Side-chain recognition between a nanobody and 8-oxo-dGTP diphosphatase

The target, an 8-oxo-dGTP diphosphatase from Spirochaetota, has the sequence: MNQSIAGIVYTDGKFLVGRRLPGGQMGGRWEFPGGKVEPGETPEQTIVREFREEFALAAEPGECITTVHFENNAGPVVLYAYRVFLSHDEKVTLSEHTDLAWETIDAVEALDLVNSDRLLIPALRKWCLNEPDC

The starting binder, a nanobody (VHH), has the sequence: EVQLVESGGGLVQAGGSLRLSCAASGRLPSNLYMGWFRQAPGKERTFVARIIWRGGNTYYADSVKGRFTISRDNAKNTVYLQMNSLKPEDTAIYYCAAWAFTLDFQYKYYWGQGTQVTVSS

The two are predicted to dock like this:
Amino acid sequence: MNQSIAGIVYTDGKFLVGRRLPGGQMGGRWEFPGGKVEPGETPEQTIVREFREEFALAAEPGECITTVHFENNAGPVVLYAYRVFLSHDEKVTLSEHTDLAWETIDAVEALDLVNSDRLLIPALRKWCLNEPDC
Amino acid sequence: EVQLVESGGGLVQAGGSLRLSCAASGRLPSNLYMGWFRQAPGKERTFVARIIWRGGNTYYADSVKGRFTISRDNAKNTVYLQMNSLKPEDTAIYYCAAWAFTLDFQYKYYWGQGTQVTVSS
């Protein structure tokens, strides 16, 4: 089974989302930062690698908030949503997204999200109630 | 905002132990880091250890790994630094710090007043 992660960066009542580069099936849509778990990697290692590669940011994985399942062209996928803490004071660099935004959960739900990330919204809404400023 | 009060510094012989405390007050943001820096006489302030407040993830400077342990007590909003196997080169003013990313990807830091640790032979 293929594994993917979504990194959940949350502060001041808002979630970090990025807009994908144009092109491809989901081009131009919004997503939580993340990517595929590579062979020999844990989801936690994937979070660290993806944030470094996509944003040049150091990241610390926290709890797994939720797990969802979906299918794509390569078969079934399990998607893990992990809390992510940013751990380094570097300028953000975008390599796989055109834009970043900080949005409340309601505003995130209103975005043109990639299909798999929309599955996370109910669990993130519940999780957020236990966090400051939700 | 966040206010920090250190305690627990003092004079200790080499090989001894000491525990520093840092009590935090105010509203603690969800993404807060807390930790310790130290400044030896005539030197710049350097990182010692930190803990992610909500996650509990720890990180240590190489010079203190295996000797120092950072921990937290969520009920007391307090972070501790247990310092074992102390050496004269650990002599410094120890500062509690708290920090978090803001929405514009900058750090906001809060600092304590500092507490002196002196390690004698």

The site consists mainly of strands and loops. The binder's CDR3 meets a largely nonpolar patch formed by target Leu86, Val92, Leu100 and Trp102. CDR2 lies against target Glu60 and Phe85, CDR1 reaches target Tyr10, Thr11, Arg83 and Leu86, and both extend to the target's C-terminal segment. Residues are numbered sequentially along each chain, not by an antibody scheme.

All structures and binding effects described here are computed, not measured. Each trial alters the reference, meaning the best design so far, and is compared with it.

Trial 1. The interaction made by the Ile52Leu variant is predicted to lose strength against the reference. In CDR2, either isomer rests against target Glu60 and Phe85, but its neighbours change. Binder Asn57 loses its hydrogen bond to the backbone of target Pro61, binder Tyr33 trades target Leu86 for Glu60, and binder Arg54 comes close to the like charge of target Arg83. Moving the side-chain branch may unsettle the surrounding polar network, and Ile52 stays.

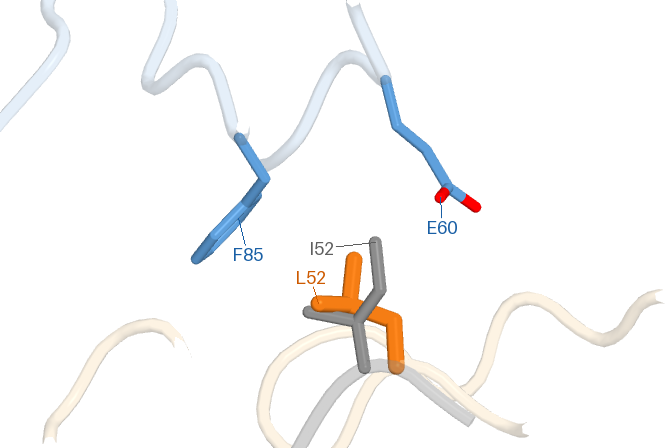
Ile52Leu beside target Glu60 and Phe85, with the old side chain gray, the new one orange and target residues blue. Throughout, dashed lines are the polar contacts of just the one model drawn; the text counts only contacts that most of the models share.

Trial 2. The Arg54Asn variant's computed affinity is far lower than that of the reference. Arg54, in CDR2, lies against target Phe85, forms a salt bridge with Glu131 and hydrogen-bonds to the backbone of Asn130. The variant cannot be placed reliably on the target. Asparagine, short and neutral, probably lacks both the reach and the charge for this role.

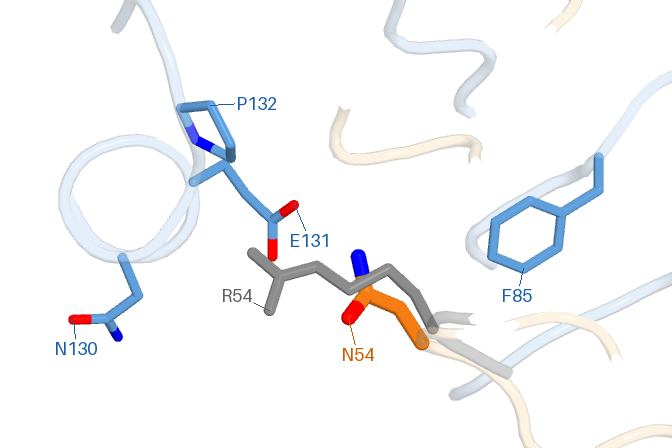
Arg54Asn with target Phe85, Asn130, Glu131 and Pro132.

Trial 3. It would seem from the prediction that Asn31Phe leaves affinity much lower. Asn31, in CDR1, hydrogen-bonds to target Thr11, whereas the variant has no dependable binding geometry. A phenyl ring cannot make that bond and may be too large for the space.

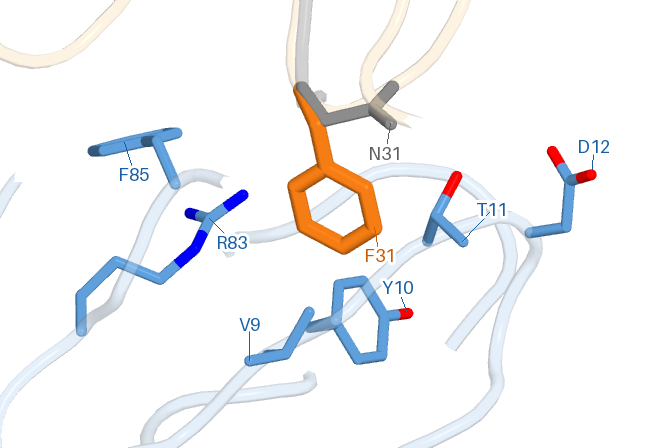
Asn31Phe, laid onto the earlier design's pose, with target Tyr10, Thr11, Asp12, Arg83 and Phe85.

Trial 4. Applied to this binder, Leu103Ile is predicted to be roughly neutral for binding. Both CDR3 residues touch target Trp102 and hydrogen-bond to it through their own backbone, although isoleucine gives up a contact with target Asp12. The Trp102 interactions appear to matter more than the exact aliphatic shape. The reference keeps leucine.

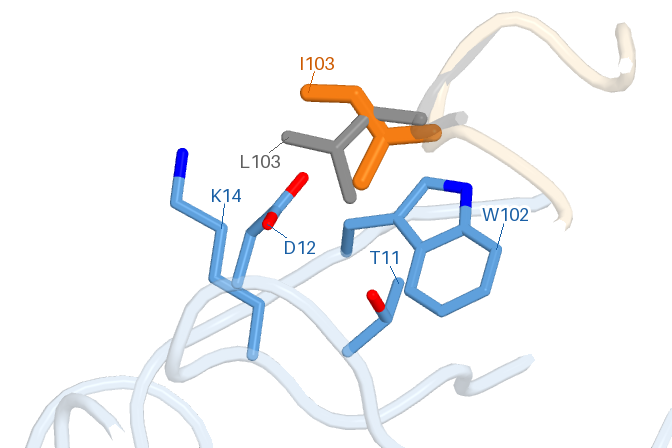
Leu103Ile with target Thr11, Asp12, Lys14 and Trp102.

Trial 5. With Arg27Glu and Gln106Glu together, modelled binding is essentially preserved. Position 27, in CDR1, loses its salt bridge to target Asp133, while position 106, in CDR3, has no persistent contact before or after. Hydrogen bonds from binder Asn31 to target Thr11 and from binder Tyr107 to the backbone of target Ser87 also disappear. The salt bridge seems dispensable, perhaps because water competes for charges near a chain end, although the paired substitutions could mask each other. Neither is retained.

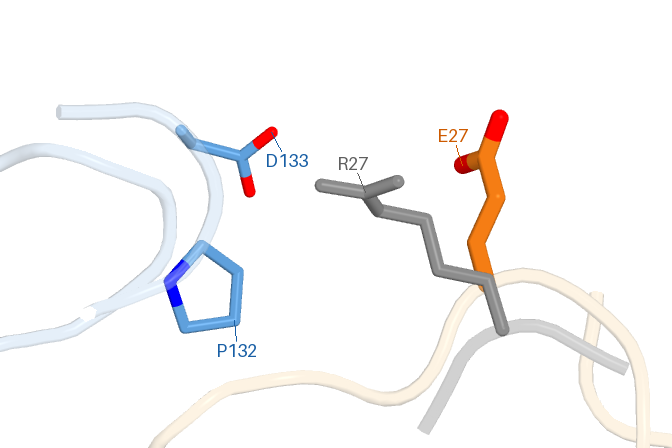
Arg27Glu with target Pro132 and Asp133.

Trial 6. The predicted interaction of the Leu103Pro variant is far weaker than that of the reference. Leucine contacts target Asp12 and Trp102, but with proline no credible complex emerges. Proline lacks an amide hydrogen and restricts the main chain, so it may disrupt the backbone hydrogen bond to Trp102 that both leucine and isoleucine maintain.

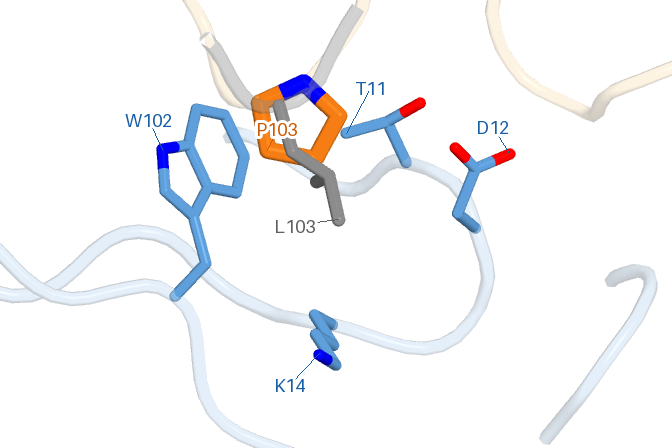
Leu103Pro with target Thr11, Asp12, Lys14 and Trp102.

Trial 7. The Tyr107Phe variant's expected affinity is higher than that of the reference. Removing the hydroxyl from this CDR3 residue ends its hydrogen bonds to the backbone of target Ser87 and His88, yet the ring still lies against both and now touches Asp89. Binder Phe101 gains a backbone hydrogen bond to target Thr11, and binder Phe105 reaches target Leu57. A ring freed from hydrogen-bond geometry may let the loop settle more closely. This variant becomes the reference.

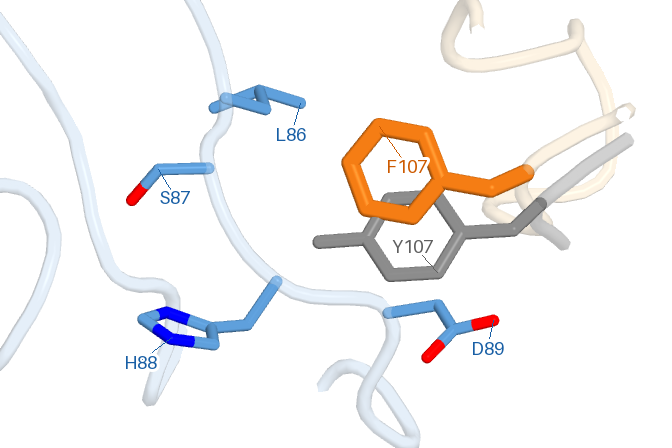
Tyr107Phe with target Leu86, Ser87, His88 and Asp89.

Trial 8. Arg54Phe appears, by computation, to leave affinity lower. The arginine's salt bridge to target Glu131 and its contact with Phe85 give way to a ring contact with Pro132. Binder Ser30 also loses hydrogen bonds to target Arg83 and Glu131. Nonpolar bulk seems a poor replacement for a charge that may help organize this corner, and Arg54 remains.

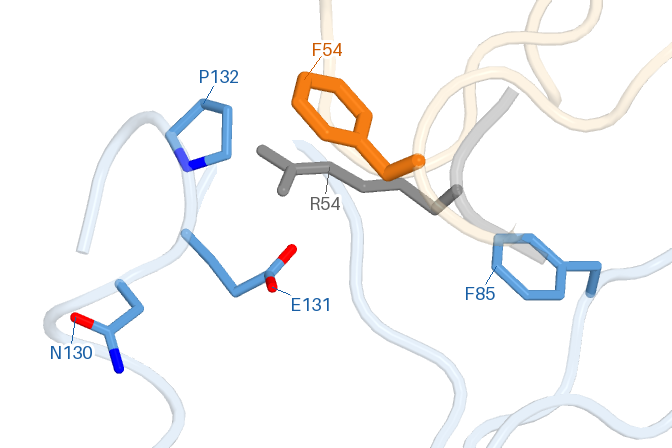
Arg54Phe with target Phe85, Asn130, Glu131 and Pro132.

Trial 9. In this binder, Gln106Thr is predicted to make little difference to binding. Glutamine only grazes target Asp89, and threonine has no lasting partner. A side chain so little engaged presumably has little to lose. The reference is unchanged.

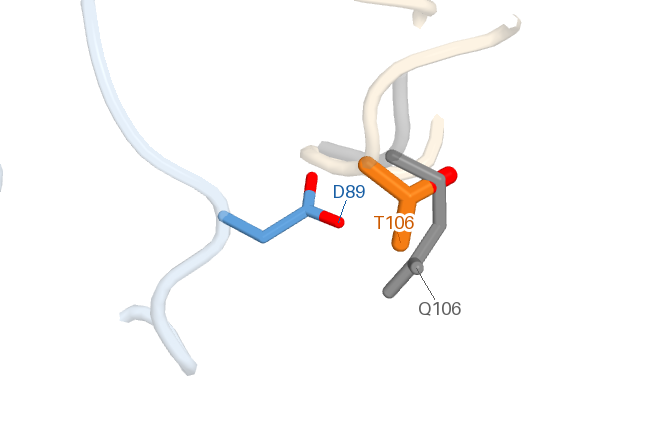
Gln106Thr with target Asp89.

Trial 10. With Tyr33Asp, modelled binding is sharply diminished. Tyr33, in CDR1, rests against target Ser87 and hydrogen-bonds to the backbone of Leu86, while the variant finds no well-defined position on the target. Aspartate removes the ring's surface and brings a negative charge into the vicinity of target Glu60, either of which could account for the loss.

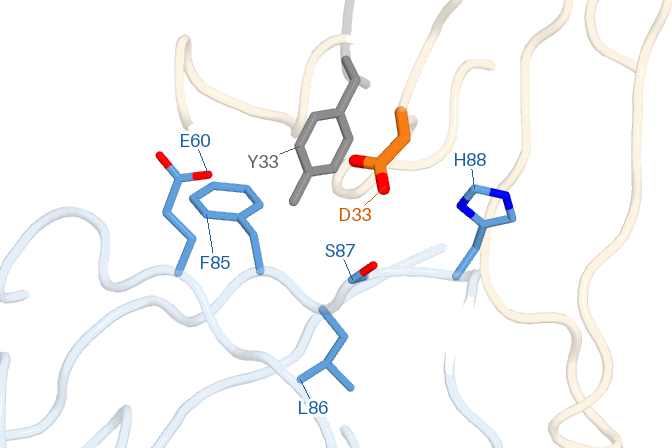
Tyr33Asp with target Glu60, Phe85, Leu86 and Ser87.

Trial 11. The interaction made by the Ser30Phe variant is predicted to lose much of the reference's strength. Ser30, in CDR1, sits between target Tyr10 and Pro132 and hydrogen-bonds to Arg83 and Glu131, engaging Arg83 through its own backbone as well. The variant's placement is too uncertain to assign contacts. Phenylalanine probably overfills a niche suited to a small hydroxyl side chain.

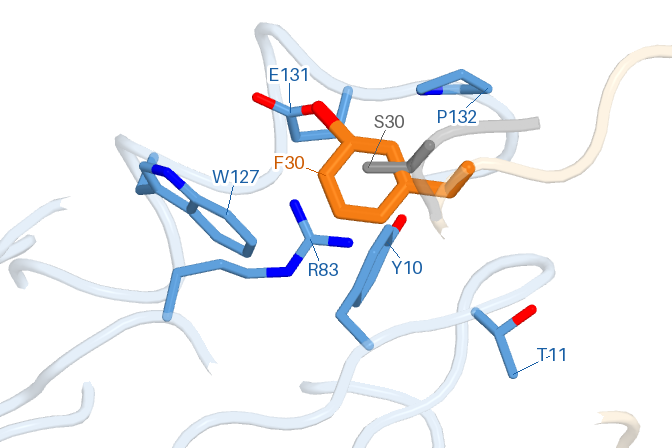
Ser30Phe with target Tyr10, Arg83, Trp127, Glu131 and Pro132.

Trial 12. The Phe105Glu variant's computed affinity falls far below that of the reference. Phe105, in CDR3, nestles among target Leu16, Leu57, Leu86, Val92, Leu100 and Trp102, and no trustworthy complex is obtained with glutamate. A carboxylate entering this hydrophobic pocket would have to shed water with little compensation, which likely adds to the cost of losing the ring.

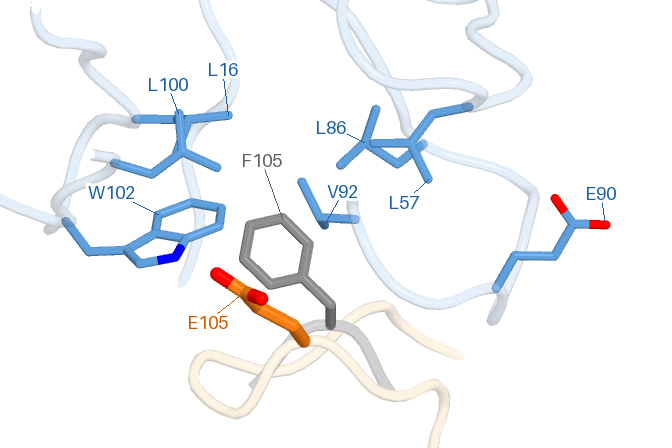
Phe105Glu with target Leu16, Leu57, Leu86, Val92, Leu100 and Trp102.

Trial 13. It would seem from the model that Tyr33Phe leaves affinity much higher. The ring stays against target Ser87, the hydrogen bond to the Leu86 backbone is lost, and binder Leu103 gains contact with target Thr11. These small changes do not explain the size of the effect, though the hydroxyl may have cost more to desolvate than its bond repaid. Set beside Tyr33Asp, the result suggests that the ring is the useful part. This variant becomes the reference.

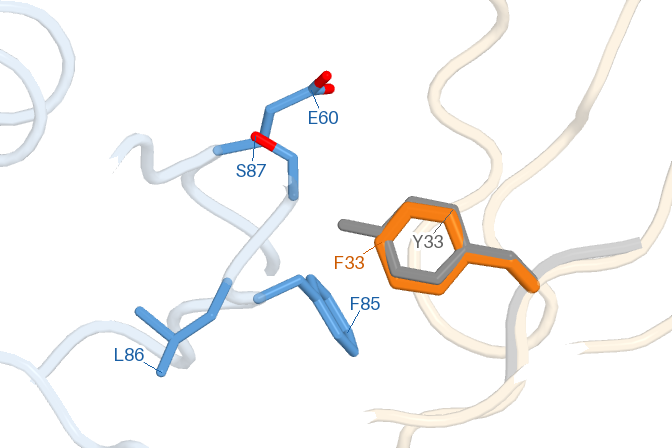
Tyr33Phe with target Glu60, Phe85, Leu86 and Ser87.

Trial 14. Applied to this binder, Arg54His is predicted to be detrimental to binding. Histidine keeps the contact with target Phe85 and hydrogen-bonds to Glu63, but forfeits the salt bridge to Glu131. Like asparagine and phenylalanine, it is shorter than arginine and largely uncharged, which points to a need for a long cation here. Arg54 stays.

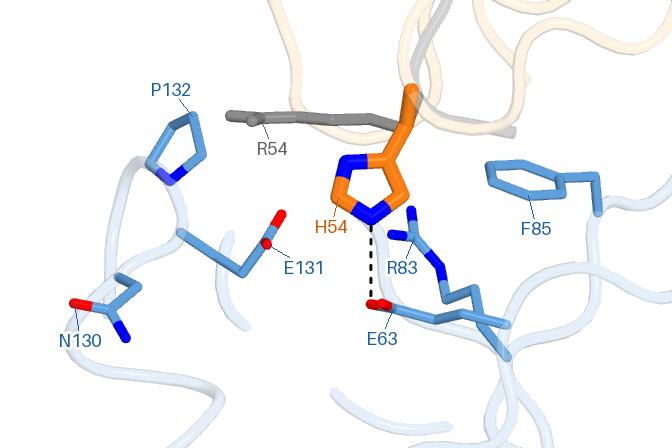
Arg54His with target Glu63, Phe85, Asn130 and Glu131.

Trial 15. With Ser30Arg, modelled binding is greatly diminished. Arginine keeps the contact with target Tyr10 and its own backbone bond to Arg83, forms a salt bridge with Glu131 and touches Asp133. However, serine's side-chain bond to Arg83 and its contact with Pro132 are lost. As with phenylalanine, size is the likely problem, perhaps aggravated by a positive charge near target Arg83. Ser30 stays.

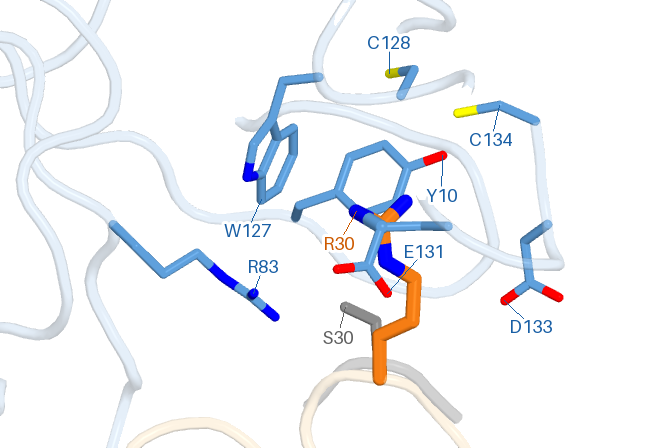
Ser30Arg with target Tyr10, Arg83, Glu131 and Asp133.

Trial 16. The interaction made by the variant carrying Arg27Tyr and Phe101Leu is predicted to gain strength over the reference. Tyr27 replaces the salt bridge to target Asp133 with a hydrogen bond and close packing against the same residue. Leu101, in CDR3, keeps phenylalanine's contacts with target Leu86 and Asp89 and shows a backbone hydrogen bond to Thr11, as Phe101 did in trial 7. Either substitution might improve the fit, and their contributions cannot be separated. Both are carried forward.

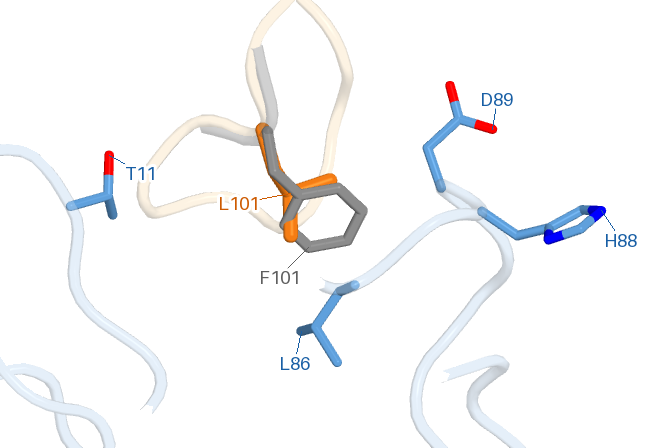
Phe101Leu with target Thr11, Leu86, His88 and Asp89.

The best design combines Arg27Tyr, Tyr33Phe, Phe101Leu and Tyr107Phe. It is predicted to bind far better than the starting nanobody, and its interface is modelled with confidence.

Its sequence is: EVQLVESGGGLVQAGGSLRLSCAASGYLPSNLFMGWFRQAPGKERTFVARIIWRGGNTYYADSVKGRFTISRDNAKNTVYLQMNSLKPEDTAIYYCAAWALTLDFQFKYYWGQGTQVTVSS

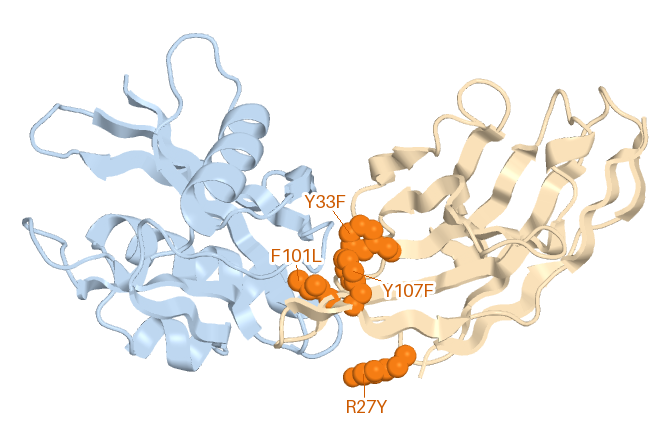
The final complex, with the target pale blue, the binder pale orange and the side chains that differ from the start as orange spheres.

Against this target, the predictions favor nonpolar side chains around the stretch from Leu86 to Asp89 and in the adjoining pocket. Binder Phe105 fills that pocket, and phenylalanine is preferred to tyrosine at binder positions 33 and 107, even at the expense of hydrogen bonds. Position 103 accepts leucine or isoleucine, with its backbone bonded to target Trp102.

On the polar side, the predictions favor a small serine at binder position 30 beside target Arg83, asparagine at 31 beside target Thr11, and arginine at 54 to reach target Glu131. Isoleucine is preferred to leucine at 52, against target Glu60 and Phe85. Binder Arg50 and Asn57 also engage target Glu60, but their importance is untested. Tyr27 and Leu101 are favored as a pair, while position 106 appears tolerant.

The predictions disfavor bulky residues at binder positions 30 and 31, acidic ones at 33 and 105, proline at 103, and shorter, uncharged replacements for Arg54. Overall, they favor hydrogen bonds and salt bridges only where the side chain making them also fits its surroundings.